A minibinder against a Eubacteriales mobilization protein

The target is a mobilization protein from Eubacteriales.

Target sequence: MQSADNAEKFITTRKIDSFESLVKFTADKEQKYQQLETVHLSKGQKLSRLKELSKMYALFAPIQASYKESQSLKGLAKMRYDKEHKDSLSKYPELKERMQSLLQNGEKVTPKQWKAEIQSLQSEYDSIGREQTKTATELAYAEVISYNKKNLERELQNESRQHNRQQNKTKWREEEI

Starting binder, the first template: MSPLEEHLEVIRRILRRLERRAASGERFGAPPEELEEIYRLLEEARATVEELERRREEARRRA

The predicted pose of the binder on its target:
């Protein structure tokens, strides 16, 4: 039902007018799909990592602020601050180590840069994903159409060979190589 | 290779590609409406594989 109607519309819309055009179309789209898939996965992994860094920083930033305030205070003021913020300060060593473990060698904590990169990368990732979906759909139709045409040609050749064999029983064949 | 086995091979190749696309989209948060055609084709491909496997099993039992 939908697959047959969609296949006919697919061929007409894309002006595929021969089996050779269909084979070339399929090969070109297979190459494109593989390229898109590779890039999409790579950008997705980078995007996921940047989101993880940004999330960890959101947890770490207030804890770091409490630690810095404690380090700037002296005497009784520090004792009162540390008592009031005991939970935050106790988390500082762990969250600092977690933040550092997520950073690659030489990488600095740059949350504004991460946010800008996430926005740009998300847009690219989504655009490539839409193109990848379109290309996967085109390949599915083209591959089914190619199989159906190949199978039909095989059946017609078999019928033609049977017919020619019947007609040529009294005549010599000349086109053998 | 029989025409039935060739047909299965084509549909299984299509199915695996569509499954990879859907899994990637779901993993990285693609909106479901962007994947709707993929899901529709997956349903058709899975049903086709099941039917072709049934026919292959019947053919094997008759031989």

All structures and effects on binding described here are computed predictions, not measurements.

The first candidate, L35T, is predicted to perform far worse against the target than the template. L35, on the binder's second helix, has no lasting contact with the target, yet with threonine the binder cannot be placed reliably. Lost contacts do not explain this, though a smaller, β-branched residue may unsettle the binder's own fold.

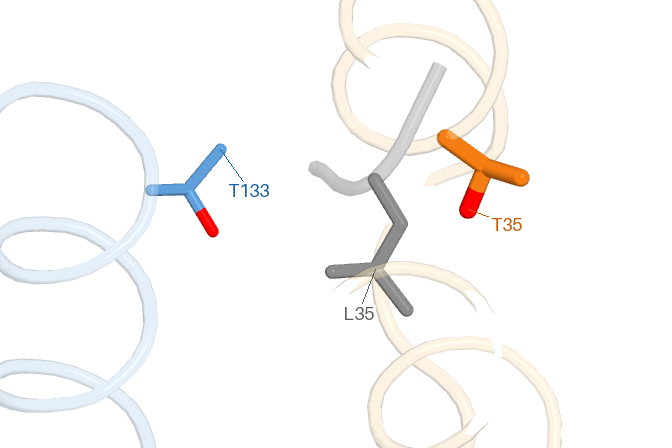
L35T near target T133, with the old side chain in gray, the new one in orange and target residues in blue. Dashes in these pictures mark polar contacts in a single prediction; the text counts only contacts that most of the models share.

The binder bearing H7Y is expected to engage the target far less tightly than the template does. H7, on the first helix, rests against target Y147. Tyrosine keeps an aromatic ring but yields no dependable complex, perhaps because this template has trouble accommodating its extra length.

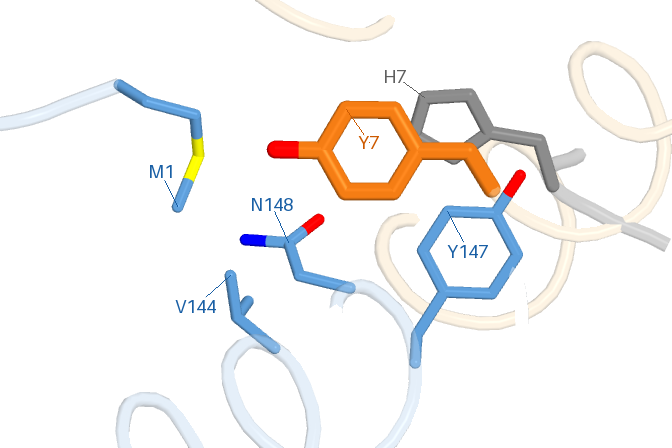
H7Y with target M1, V144, Y147 and N148.

The E6D variant loses much of its predicted affinity. Binder E6 forms a salt bridge from the first helix to target R154, and with aspartate the docking becomes uncertain. Since the charge is unchanged, the reach of glutamate's extra methylene, or its greater preference for helices, probably matters.

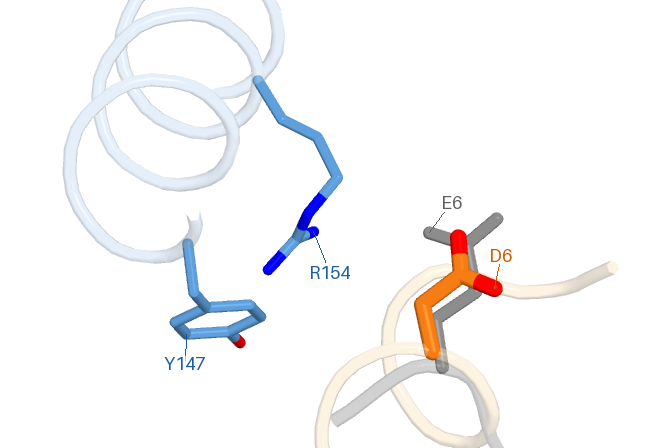
E6D with target Y147 and R154.

The I38K form performs far worse than the template in the prediction. I38, on the binder's second helix, only grazes target T133, and the lysine variant finds no convincing placement. A charge may be costly where isoleucine offers a nonpolar surface.

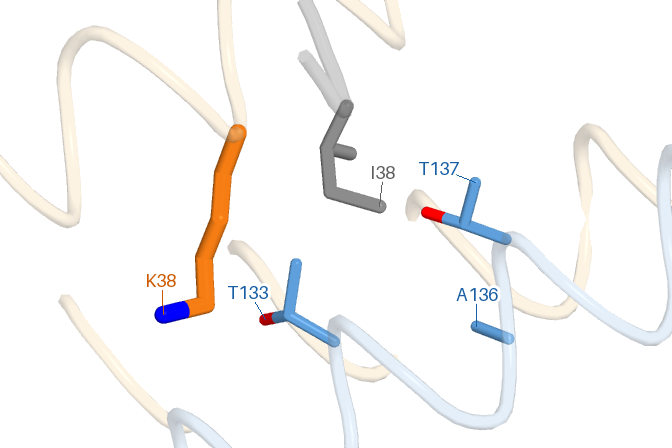
I38K with target T133, A136 and T137.

With H7V, the binder is modelled as holding the target far less tightly than the template does. The histidine ring that lies against target Y147 is gone, and no clear binding mode remains. Valine is plausibly too short to replace that contact.

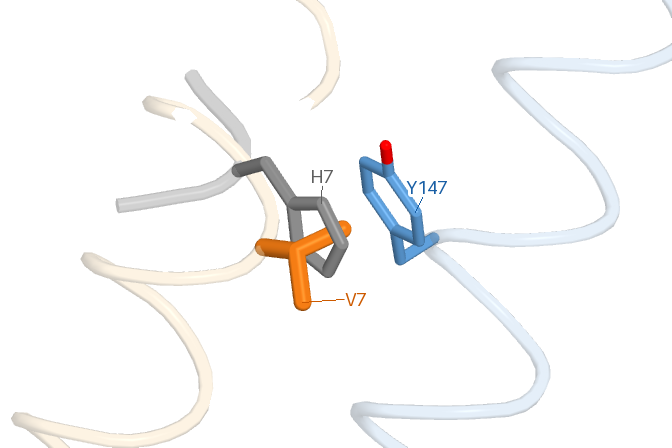
H7V with target Y147.

The E37D variant roughly keeps its predicted affinity. Binder E37, on the second helix, has no persistent partner, whereas D37 lies against target T137 and Y141 and hydrogen-bonds to the latter. The binder also shifts: its I11 and I14 meet target Y147, and its L18 replaces I14 against target A140. Meanwhile binder R17 leaves target Y33, and binder R21 loses its hydrogen bond to the backbone of target G129. Gains and losses appear to cancel, and the mutation is not kept.

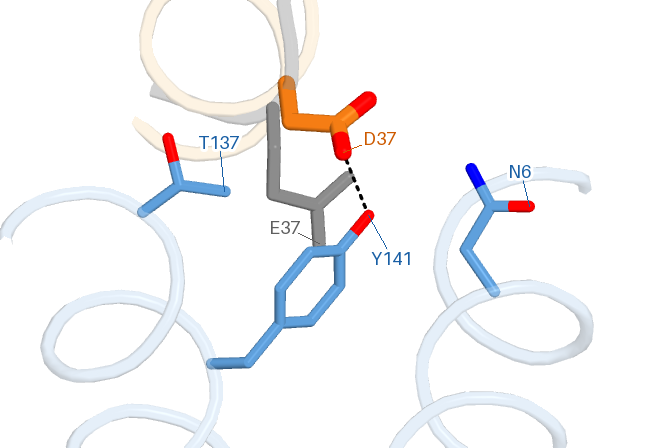
E37D with target N6, T137 and Y141, the old binder superimposed on the new pose.

Against the target, the F28V form is computed to fare far worse than the template. F28, at the end of the binder's first helix, covers target G44 and Y125, while the valine variant has no settled position. Glycine leaves an open patch on a helix, which a broad ring can presumably fill better than valine.

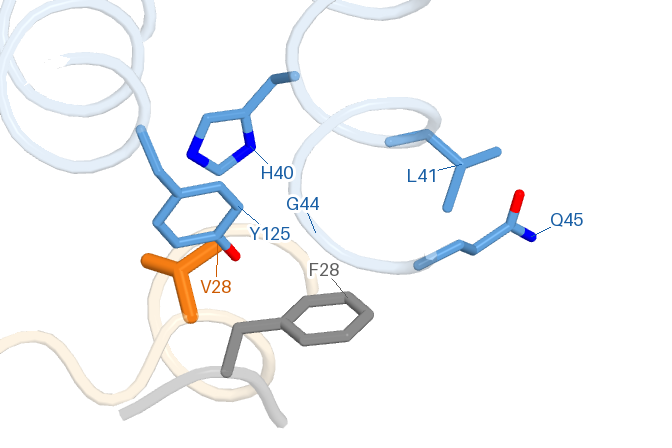
F28V overlaid on the template's pose, with target H40, L41, G44, Q45 and Y125.

The binder carrying H7S is predicted to bind far more weakly than the template. Serine is polar, like histidine, but offers little surface to target Y147, and the complex becomes doubtful. Polarity alone seems insufficient here.

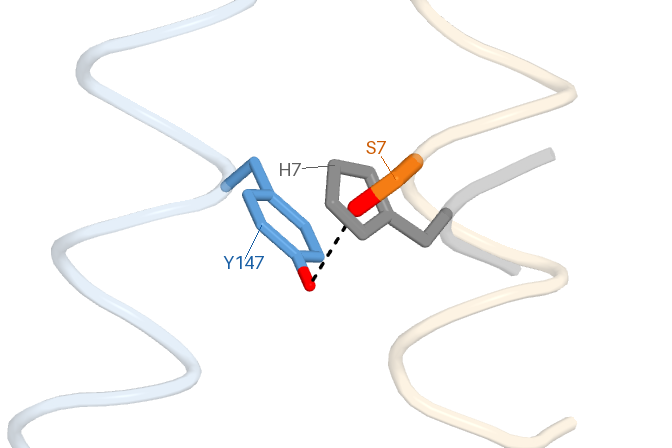
H7S with target Y147.

The P3G variant suffers a large drop in expected affinity. P3, at the start of the binder's first helix, makes a backbone hydrogen bond with target Y147, and with glycine no reliable arrangement emerges. Such a bond could in principle survive the mutation, so proline's contribution may be its rigidity.

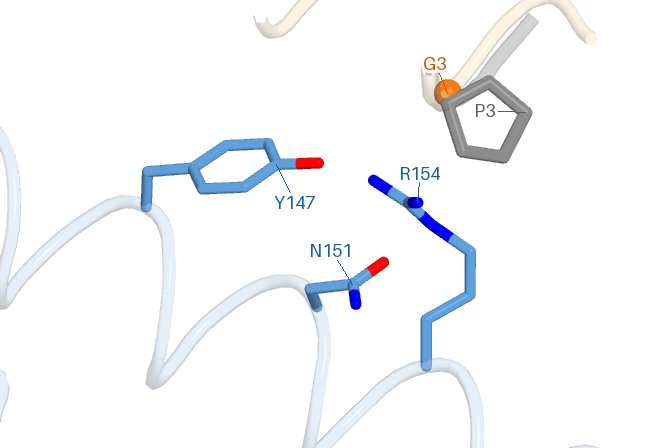
P3G overlaid on the template's pose, with target Y147, N151 and R154.

The E34N form is predicted to fall far short of the template. E34, on the binder's second helix, lies against target R130, and the asparagine variant cannot be docked with confidence. A shorter, neutral side chain probably gives up both reach and attraction to the arginine.

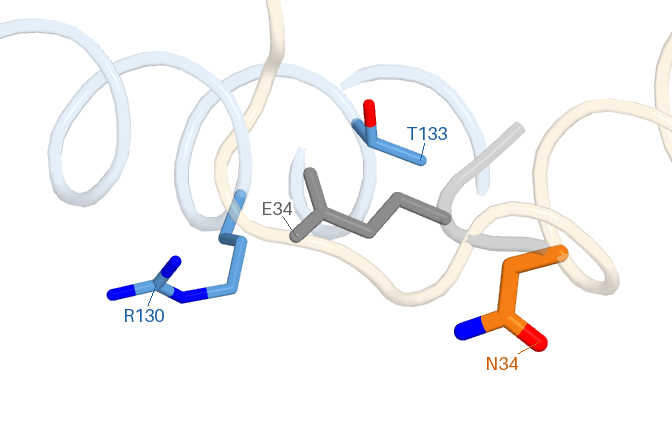
E34N overlaid on the template's pose, with target R130 and T133.

The binder bearing A30S is modelled as engaging the target far more tightly than the template does. A30, in the loop between the binder's helices, makes no consistent contact, and S30 only brushes target H40 and Y125. Such light contacts hardly explain so large a gain, although the hydroxyl may help steady the loop beside these polar rings. This candidate becomes the template.

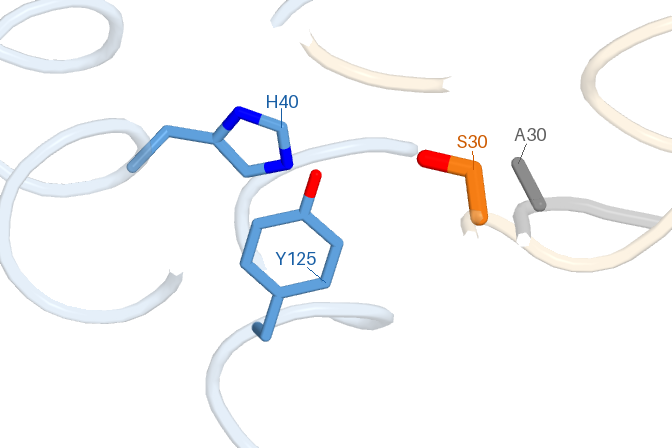
A30S with target H40 and Y125.

The E34Q variant of this new template loses much of its computed affinity. Binder E34 still leans on target R130, and glutamine leaves the binder without a credible placement. Glutamine preserves the length that asparagine lacks, so the two results together point to the negative charge.

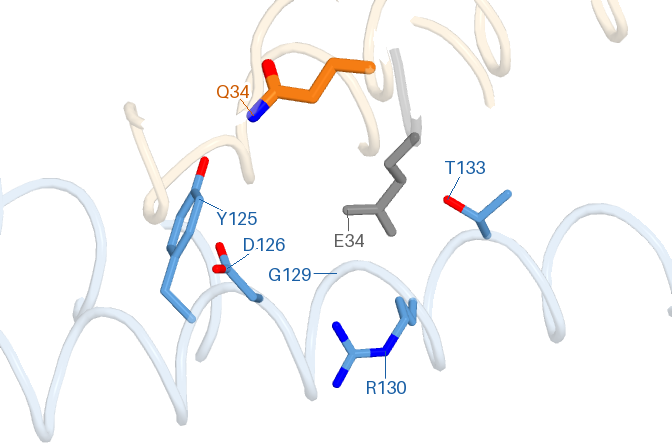
E34Q overlaid on the template's pose, with target D126, G129, R130 and T133.

The R17E form is expected to perform far worse than the template. R17, on the binder's first helix, lies across target Y33, A136 and L139, makes a backbone hydrogen bond with Y33 and forms a salt bridge with target E143. Glutamate gives no well-defined complex, plausibly because it turns that attraction into repulsion.

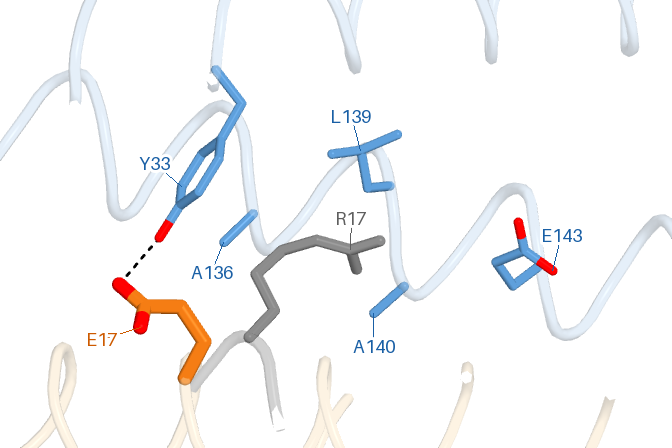
R17E with target Y33, A136, L139 and E143.

With R21M, the binder is predicted to hold the target more tightly than the template does. R21, on the first helix, contacts target G129 and Q132 and hydrogen-bonds to T133. Methionine gives up that bond and settles against target Y33, Q132, T133 and A136, while binder R17 loses its backbone hydrogen bond with Y33. A flexible, nonpolar chain apparently suits this partly hydrophobic patch well enough to outweigh both bonds. R21M joins A30S in the template.

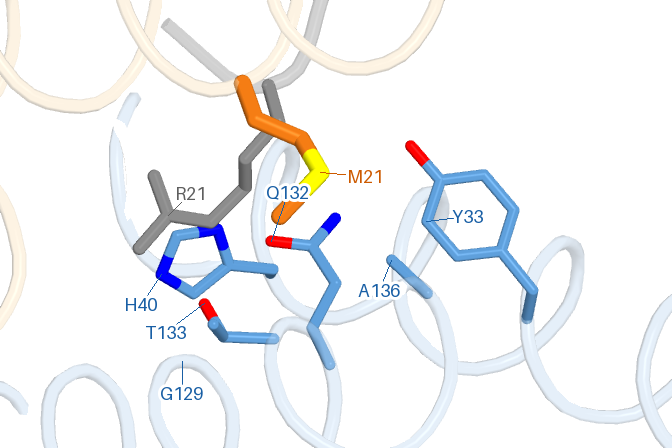
R21M with target Y33, G129, Q132, T133 and A136.

The H7Y variant of the updated template keeps about the same predicted affinity. Tyrosine retains histidine's contact with target Y147 and adds V144, and binder T48 gains a hydrogen bond to the backbone of target M1. The same mutation is very damaging in the starting design, so a better anchored binder may be more tolerant of it. The added contacts bring no clear benefit, and H7 stays.

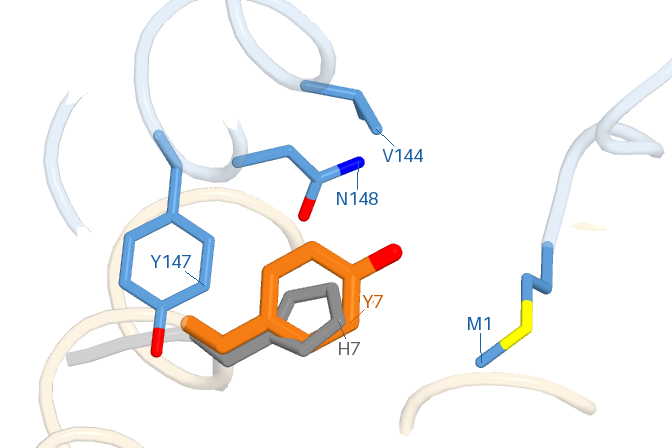
H7Y with target M1, V144, Y147 and N148.

The L4I form performs on a par with the template in the prediction. L4, near the binder's N terminus, just skims target Y147, and isoleucine makes no regular contact. The position seems peripheral, and the template is unchanged.

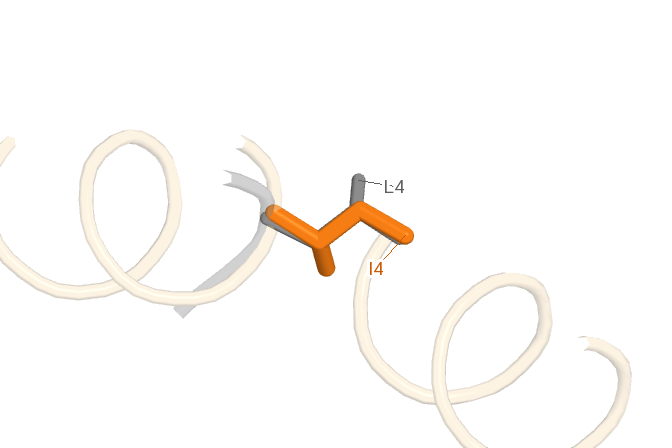
L4I, with no target residue near enough to be drawn.

The binder bearing E34F is computed to engage the target far less tightly than the template does. Here binder E34 both lies against target R130 and hydrogen-bonds to T133. Phenylalanine can supply neither the charge nor that bond, which may be why its binding mode is unresolved.

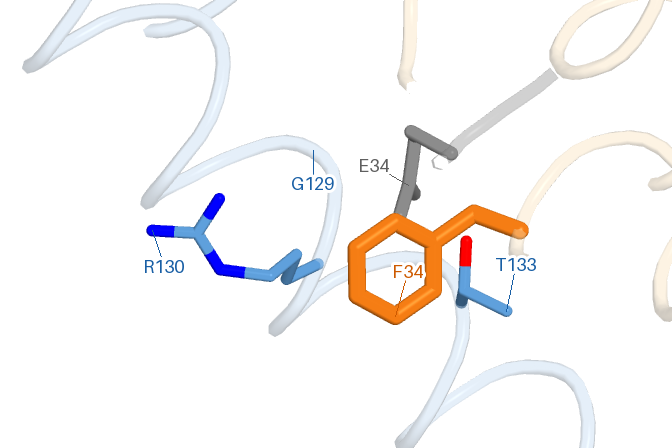
E34F with target G129, R130 and T133.

The R17V variant shows a steep loss of predicted affinity. Binder R17 spans target Y33 and L139 and pairs with E143, whereas the valine form has no trustworthy placement. Valine introduces no repulsion, which suggests that losing arginine's length and positive charge is damaging in itself.

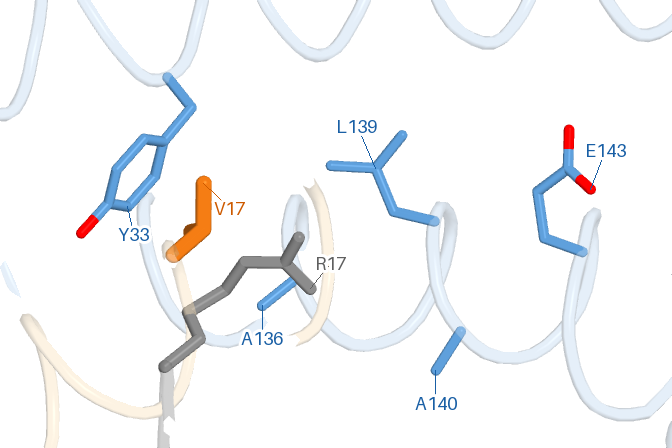
R17V with target Y33, A136, L139 and E143.

The best design carries A30S and R21M. It is predicted to bind far better than the starting design, with a confidently modelled interface.

Final sequence: MSPLEEHLEVIRRILRRLERMAASGERFGSPPEELEEIYRLLEEARATVEELERRREEARRRA

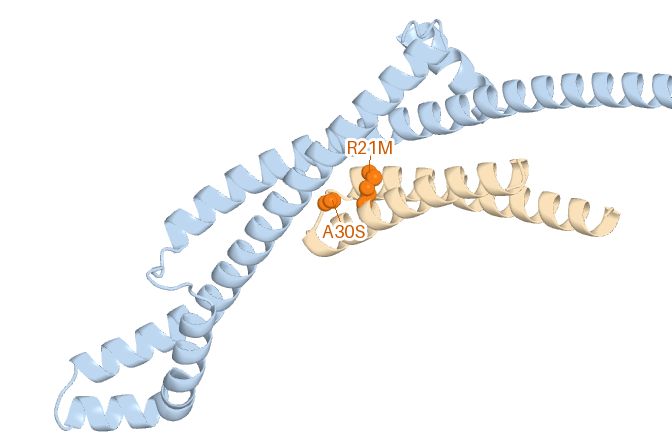
The final complex, with the target in pale blue, the binder in pale orange and the side chains changed by A30S and R21M as orange spheres.

The predictions favor a binder whose first helix combines long charged side chains with nonpolar packing. Binder E6 pairs with target R154, binder R13 and R17 with target E143, and binder R20 with target E37. Between them, binder V10 and I14 cover the target surface at A140, E143 and V144. Target Y147 is best served by a rigid proline at binder position 3 and a ring at position 7. Methionine is preferred to arginine at position 21, and the broad ring of binder F28 spans target L41, G44, Q45, S48 and Y125.

Beyond that helix, the predictions favor serine at binder position 30, which hydrogen-bonds to target Y125 in the final complex, and glutamate at position 34, beside target R130 and T133. They argue against shortening the binder's E6, removing the charge of its R17 or E34, trading its rings at 7 and 28 for small side chains, and placing glycine at 3. Polar replacements for binder L35 and I38 are also disfavored, even though these residues scarcely meet the target.